The target is thioredoxin from Methanothermobacter thermautotrophicus.

Target sequence: MMKIQIYGTGCANCQMLEKNAREAVKELGIDAEFEKIKEMDQILEAGLTALPGLAVDGELKIMGRVASKEEIKKILS

Starting minibinder sequence: SVAAGRRRARRLLRRNRRRVRRAAGRSPRGLQALRAFVRLSDQMIREQPPAEAMRAINEIARAIIRIINA

Here is the predicted structure of the unmutated complex.
């Protein structure tokens, strides 16, 4: 099962990135589990220097921007 | 005002930057942590209300110092 990490403090951009990622997963028909990571220690240990972030199975794919649903579909394909 | 609050948050960034720099020393990892502190803190000032940015700056500094000292 694919795991998708959303890094962020719960701000609007973080929520929008999560929304876009969930829509991408739904449209691709993928079985995915979402993890929301808000603790700053975990964010820094993941190597982020900007928020929000998206990782797939722990590999960082997006940092510091709200990727569109279509971009995320490409990342997950 | 938002402008005044942002000026206060910038002063807090500078103060915590000195704290983080002292903890970082001259090591490459410490210098990387200092850079992360500045980049994340600057983003919070730009994107969040000043009070939230100031809370985030303090949290980022504490987290980075814990990581450096670990």
């Amino acid at each position: 099962m694919m795991k998708i990490q959303i890094y962020g403090t719960g701000c609007a951009n973080c929520q929008m990135l999560e929304k876009n990622a969930r829509e991408a997963v739904k449209e691709l028909g993928i079985d995915a589990e979402f993890e929301k990571i808000k603790e700053m220690d975990q964010i820094l240990e993941a190597g982020l220097t900007a928020l929000p972030g998206l990782a797939v199975d722990g590999e960082l794919k997006i940092m510091g921007r709200v990727a569109s649903k279509e971009e995320i579909k490409k990342i997950l394909s | 005002s938002v402008a005044a609050g942002r000026r206060r948050a910038r002063r807090l960034l500078r103060r915590n930057r000195r704290r983080v720099r002292r903890a970082a020393g001259r090591s490459p990892r410490g210098l990387q942590a200092l850079r992360a502190f500045v980049r994340l803190s600057d983003q919070m000032i730009r994107e969040q209300p000043p009070a939230e940015a100031m809370r985030a700056i303090n949290e980022i500094a504490r987290a980075i110092i814990r990581i450096i000292n670990a």

All structures here are computer models, and every effect on binding is predicted from them rather than measured.

Round 1 tests Leu40Val in the binder's second helix, where the leucine rests against target Leu44, Thr49, Ala50 and Leu51. The edit is predicted to impair binding severely and is dropped. No reliable binding arrangement emerges. Valine is also hydrophobic, but it is shorter and branches next to the backbone, so it probably cannot fill this patch.

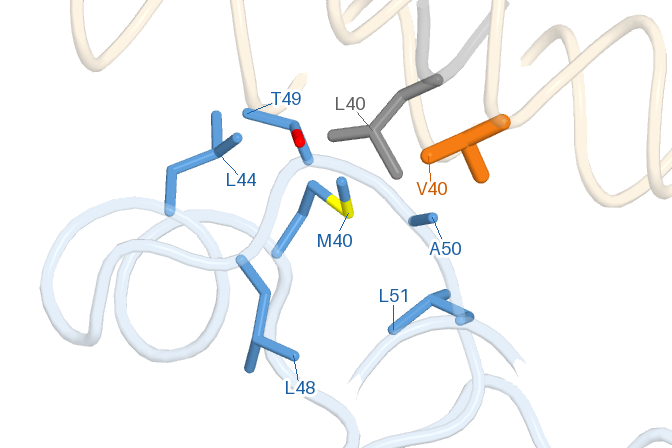
Binder edit Leu40Val, with the old side chain in gray, the new one in orange, and target Met40, Leu44, Leu48, Thr49, Ala50 and Leu51 in blue. Here and below, any dashes link polar atoms that lie close in one sampled model; the text counts only contacts that most of the models share.

Round 2 makes Glu47Leu in the same helix, replacing a glutamate that only grazes target Asn13. This is predicted to diminish binding greatly, so the glutamate stays. Leucine grazes Asn13 too. Elsewhere, binder Ala36 gains contact with target Thr49, while binder Glu59 and Ala63 lose target Met40 and Asp41, respectively. The local contact does not explain so large a loss.

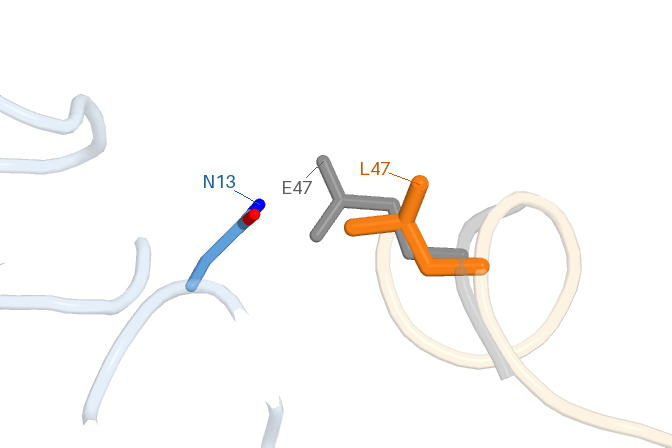
Binder edit Glu47Leu beside target Asn13.

Round 3 tries Leu40His, again replacing the leucine that sits against target Leu44 and Thr49 through Leu51. Binding is predicted to be sharply impaired, and the edit is set aside. As with valine, the binder cannot be placed with confidence. A flat, polar ring is probably a poor substitute for leucine on this largely nonpolar surface.

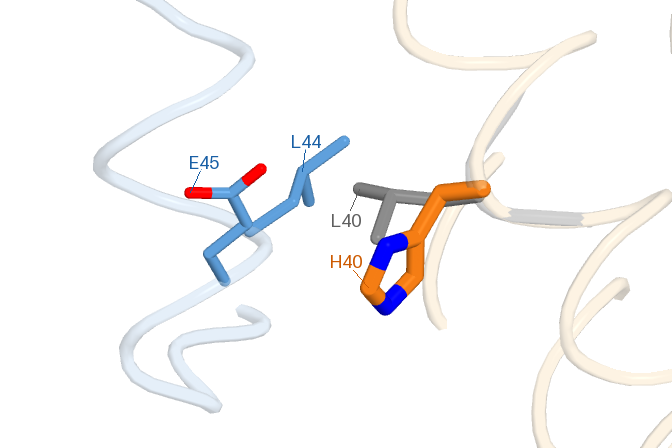
Binder edit Leu40His with target Leu44 and Glu45, the old binder superimposed on the new pose.

Round 4 pairs Gly30Ala in the second helix with Pro49Ala in a loop. Neither original residue keeps contact with the target. The pair is predicted to leave binding about the same and is not kept. The alanines also stay clear of the target, but the binder shifts: its Phe37 meets target Met40 and Leu44, and its Leu40 reaches target Met40. Binder Arg39, Gln43 and Glu59 lose target Thr49, Ala50 and Met40, respectively. These gains and losses may cancel.

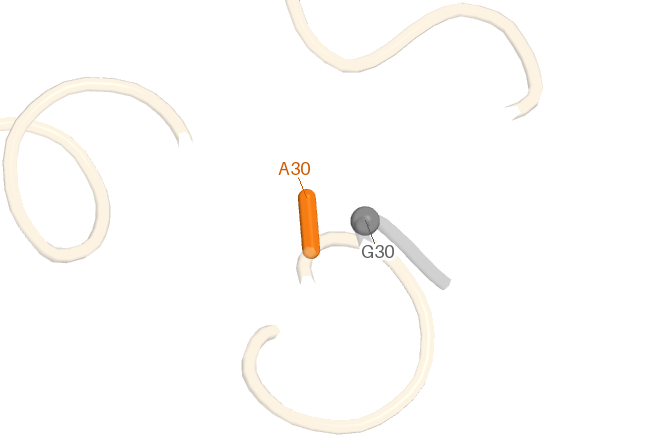
Binder edit Gly30Ala, the old binder superimposed on the new pose, with no target residue near enough to draw.

Round 5 introduces Ala36Asn in the second helix, where alanine lightly brushes target Leu44 and Thr49. It is predicted to impair binding greatly and is discarded. Asparagine settles against target Thr49, but binder Leu40 loses that residue and binder Ile67 loses target Leu44. The larger, polar side chain may crowd out more useful packing.

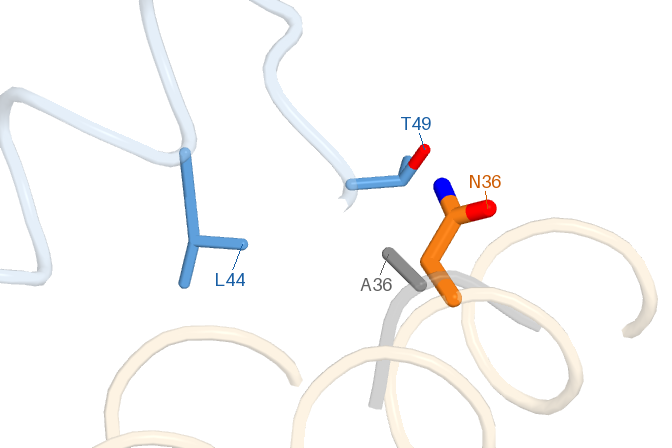
Binder edit Ala36Asn with target Leu44 and Thr49.

Round 6 moves to the third helix with Ile67Leu, where isoleucine lies against target Leu44. Predicted binding is essentially unchanged, so the starting sequence remains the best design so far. Leucine only skims target Leu44 and Glu45. Binder Ala36 gains target Thr49, while binder Glu59 loses target Met40 and binder Ala63 loses target Asp41. The position seems to accept either hydrophobic shape.

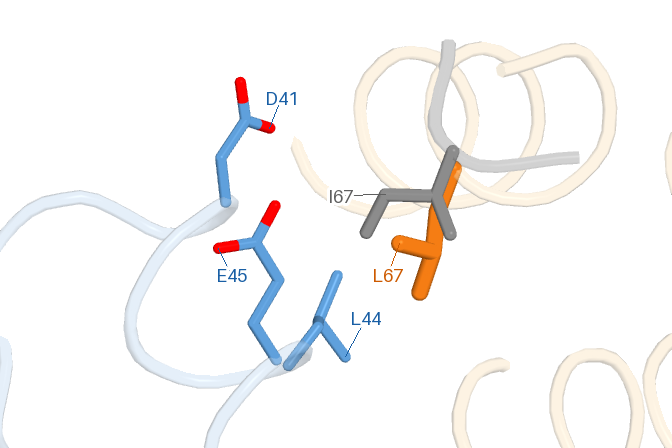
Binder edit Ile67Leu with target Asp41, Leu44 and Glu45.

Round 7 tests Ala56Leu in the third helix, at an alanine with no lasting target contact. The edit is predicted to boost binding greatly, and this variant becomes the best design so far. Leucine reaches target Thr9 while the other contacts hold. It probably extends the interface by covering surface that alanine is too short to reach.

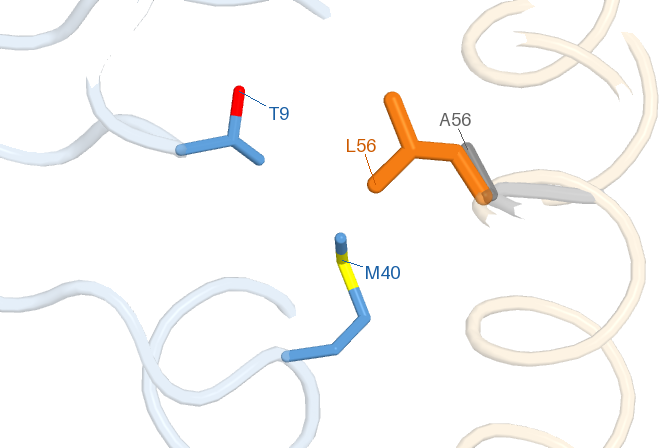
Binder edit Ala56Leu with target Thr9 and Met40.

Round 8 applies Leu56Ser to the leucine now resting on target Thr9. This is predicted to diminish binding sharply, so leucine is retained. Serine makes no consistent contact, binder Leu40 loses target Leu51, and binder Glu59 comes near the similarly charged target Glu39. Like alanine, serine is probably too small to span the gap to Thr9.

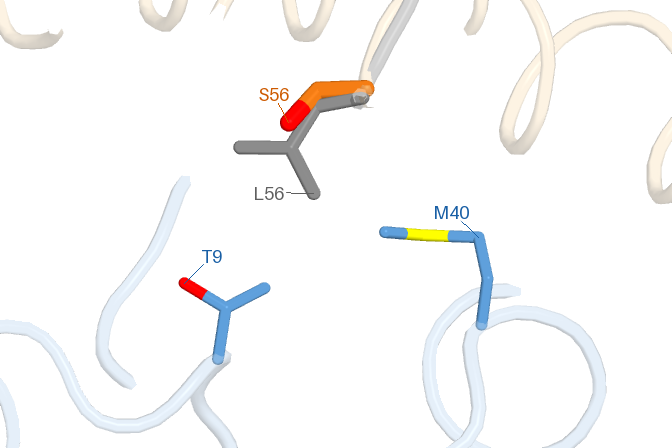
Binder edit Leu56Ser with target Thr9 and Met40.

Round 9 makes Arg66Leu in the third helix, where arginine forms a salt bridge with target Asp41. The edit is predicted to impair binding and is not carried forward. Leucine finds no stable partner, and binder Ile67 takes over from Ala63 in touching target Asp41. Nonpolar contact with an acidic residue apparently does not make up for the lost charge pair.

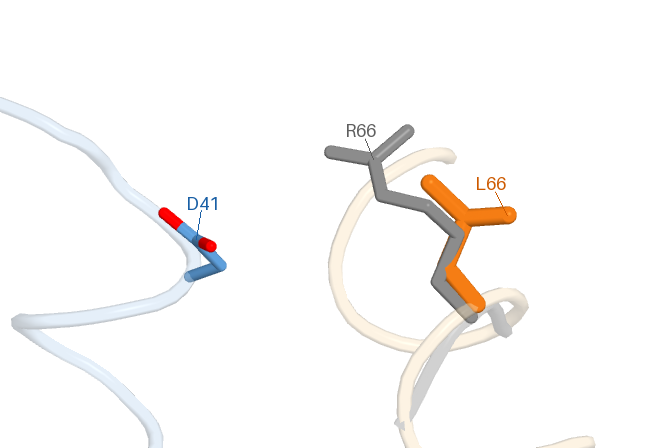
Binder edit Arg66Leu beside target Asp41.

Round 10 combines Gln43Arg and Glu47Asp in the second helix. The glutamine lies against target Ala50 and Leu51 and hydrogen-bonds to the Leu51 backbone, while the glutamate grazes target Asn13. Together the edits are predicted to impair binding severely, and both are dropped. The model gives no dependable pose. Arginine may be unable to reproduce glutamine's backbone bond, but its effect cannot be separated from that of shortening the glutamate.

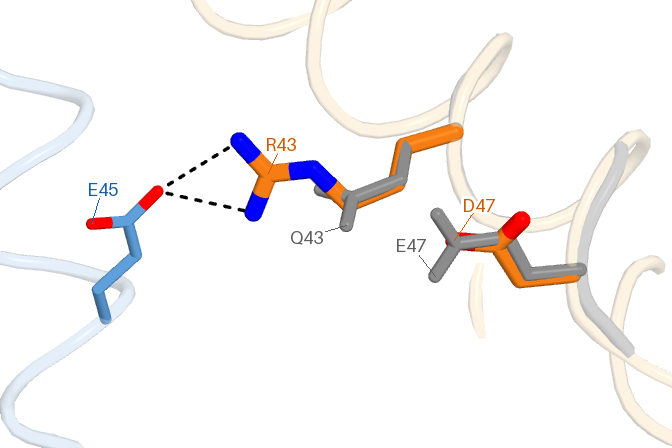
Binder edits Gln43Arg and Glu47Asp with target Glu45, the old binder superimposed on the new pose.

Round 11 joins Arg35Asp in the second helix with Ile67Leu. The arginine has no regular target contact, and the isoleucine now rests on target Leu44 and Glu45. The pair is predicted to improve binding, and both edits enter the best design so far. Aspartate stays off the target and leucine only brushes Leu44 and Glu45, so contacts do not explain the gain. The neutral result in round 6 hints that the charge reversal matters, but that design lacks binder Leu56, leaving the credit uncertain.

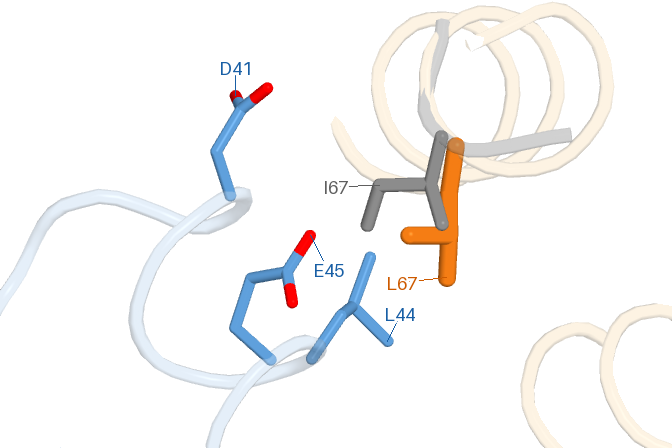
Binder edit Ile67Leu near target Asp41, Leu44 and Glu45.

Round 12 tests Glu59Arg with Ile68Leu in the third helix. The glutamate lies along target Met40, and the isoleucine has no persistent target contact. The combination is predicted to diminish binding and is rejected. Arginine hydrogen-bonds to the backbone of target Lys38, while the new leucine stays clear. Binder Leu67 gains packing against target Asp41, Leu44 and Glu45, but Asp41 loses both binder Ala63 and its salt bridge to binder Arg66. The broken bridge may be the cost, though neither edit can be singled out.

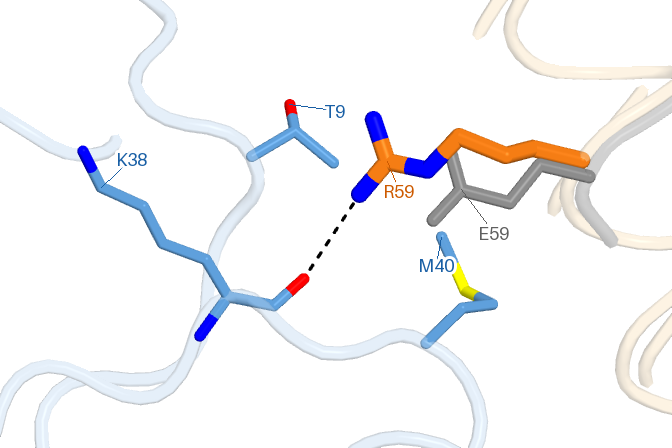
Binder edit Glu59Arg with target Thr9, Lys38 and Met40.

Round 13 makes Ala63Leu, at a third-helix alanine nestled against target Met40 and Asp41. It is predicted to impair binding, so alanine stays. Leucine keeps those partners and adds target Leu44, and binder Gln48 hydrogen-bonds to target Thr9. However, binder Leu40, Gln43 and Glu59 lose target Leu51, Ala50 and Met40, respectively. Extra bulk here probably pushes other parts of the interface out of place.

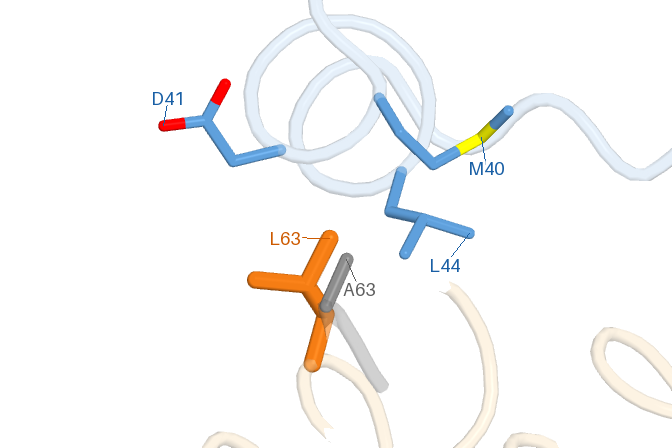
Binder edit Ala63Leu with target Met40, Asp41 and Leu44.

Round 14 applies Glu47Leu to the best design so far, in which the glutamate still just reaches target Asn13. The edit is predicted to diminish binding and is again left out. Leucine makes the same faint contact, and binder Gln48 gains a hydrogen bond to target Thr9. The contacts give no clear reason, although a polar residue may suit this edge of the interface better.

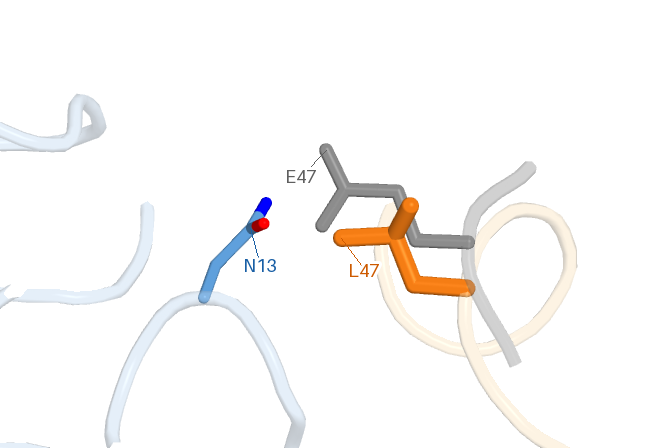
Binder edit Glu47Leu near target Asn13.

Round 15 tries Ile60Trp in the third helix, where isoleucine sits against target Met40. Binding is predicted to be impaired, and isoleucine is kept. Tryptophan spans target Thr9, Met40 and Leu51, and binder Leu40, Ile64 and Leu67 also meet target Met40. Meanwhile, binder Gln43, Glu59 and Ala63 lose their packing against target Leu51, Met40 and Asp41, respectively. The large ring seems to add contacts at the expense of the existing fit.

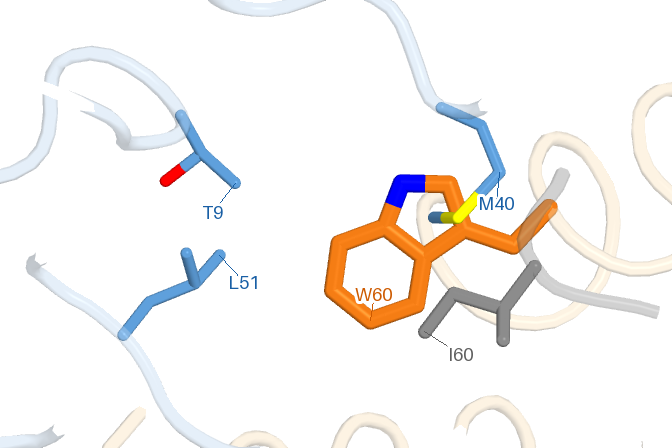
Binder edit Ile60Trp with target Thr9, Met40 and Leu51.

Round 16 combines Ser41Ala and Asp42Arg, at second-helix positions without sustained target contact. The pair is predicted to make little difference to binding and is not adopted. Neither new residue engages the target, though binder Ala63 loses target Asp41. These positions probably tolerate the changes because they lie outside the contact surface.

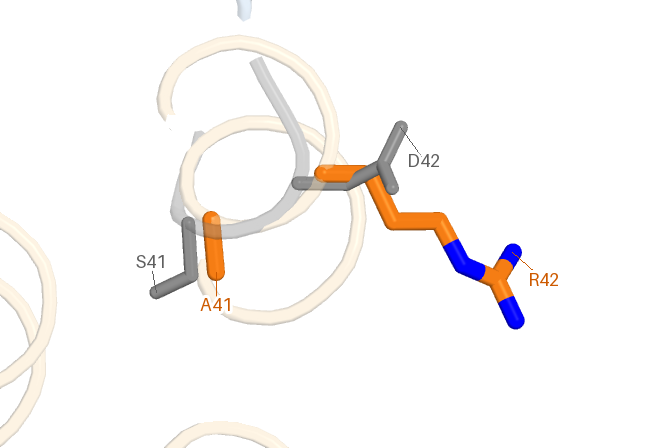
Binder edits Ser41Ala and Asp42Arg, with no target residue near enough to draw.

Round 17 tests Met44Ala in the second helix, where methionine skims target Leu51. Predicted binding holds about level, and the best design so far is unchanged. Alanine no longer reaches the target, and binder Ala63 again loses target Asp41. The methionine's glancing contact appears to contribute little.

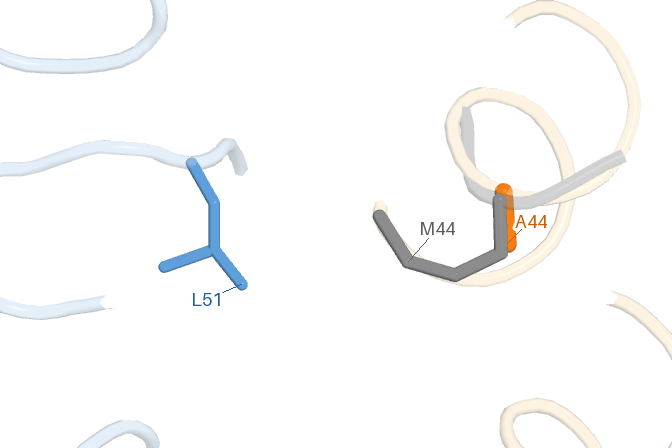
Binder edit Met44Ala beside target Leu51.

Round 18 makes Ile64Ala in the third helix, where isoleucine presses against target Leu44. The edit is predicted to improve binding slightly and joins the best design so far. Alanine only grazes target Leu44, but binder Leu67 now settles against it. Removing bulk may give this leucine, one helical turn away, room to approach.

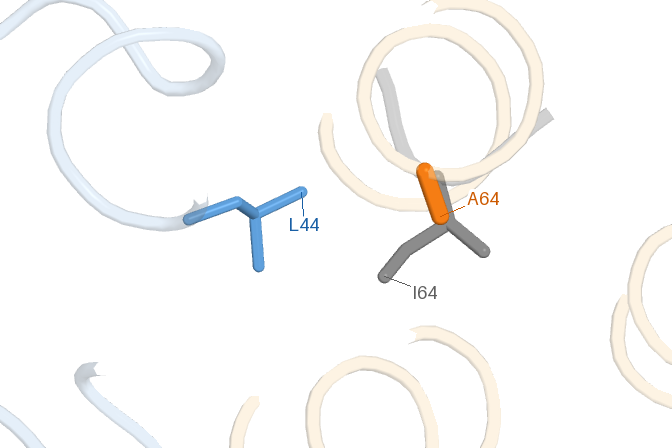
Binder edit Ile64Ala beside target Leu44.

Round 19 tries Leu56Thr, replacing the leucine that covers target Thr9. It is predicted to leave binding much as it is, and leucine stays. Threonine lightly touches target Thr9 and Met40, binder Leu67 loses its packing against target Leu44, and binder Glu59 approaches target Glu39. Threonine's extra methyl group may preserve coverage that serine cannot. The same two acids also approach in round 8, so their repulsion alone is unlikely to explain the serine result.

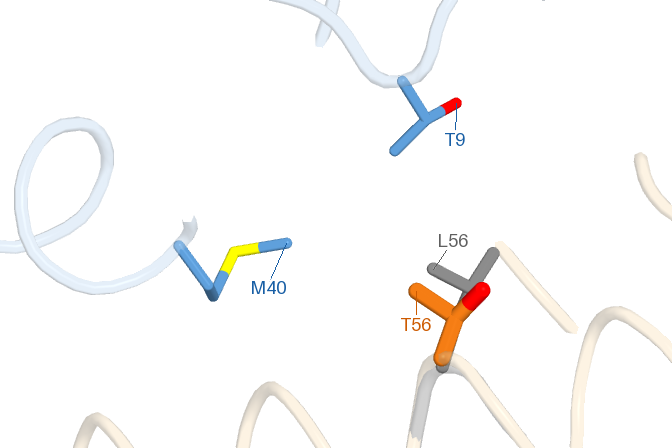
Binder edit Leu56Thr with target Thr9 and Met40.

The best design overall is the variant from round 18, carrying Arg35Asp, Ala56Leu, Ile64Ala and Ile67Leu. It is predicted to bind far better than the starting design, and its interface is modelled with confidence.

Final minibinder sequence: SVAAGRRRARRLLRRNRRRVRRAAGRSPRGLQALDAFVRLSDQMIREQPPAEAMRLINEIARAAIRLINA

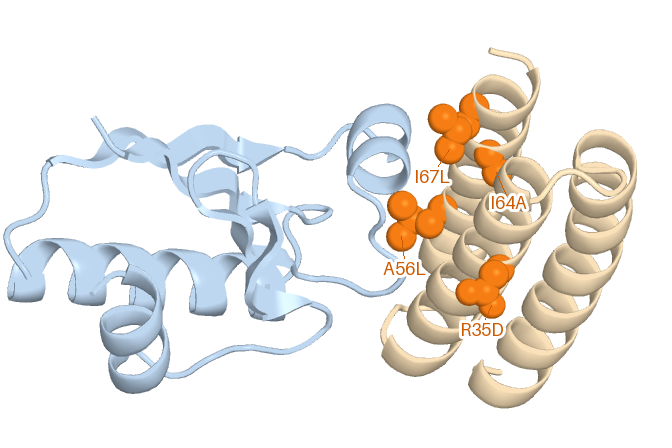
The whole final complex, with the target in pale blue, the binder in pale orange and the side chains that differ from the start as orange spheres.

The predictions favor a binder that lays two helices over a mostly nonpolar surface, supported by well-placed polar contacts. On the second helix, they favor leucine at position 40 against target Thr49, Ala50 and Leu51. Binder Arg39 lies along target Thr49, and binder Gln43 hydrogen-bonds to the backbone of target Leu51, although neither is tested alone. Alanine is preferred to asparagine at binder position 36, and glutamate to leucine at 47.

On the third helix, the predictions favor a side chain at position 56 that reaches target Thr9, with leucine and threonine doing about equally well. Binder Glu59, Ile60 and a small Ala63 gather around target Met40, and binder Arg66 supplies a positive charge for target Asp41. Either leucine or isoleucine at binder position 67 can cover target Leu44, and alanine at binder position 64 is slightly preferred alongside the leucine. Binder Asp35 is supported only as part of its pair with Leu67.

The changes to avoid in the binder, by these predictions, are valine or histidine at 40, alanine or serine at 56, Gln43Arg with Glu47Asp, Glu59Arg with Ile68Leu, and loss of the salt bridge at 66. Added bulk is favored where it appears to close a gap, as at 56, but tryptophan at 60 and leucine at 63 disturb existing contacts and lower predicted binding even though they touch more of the target.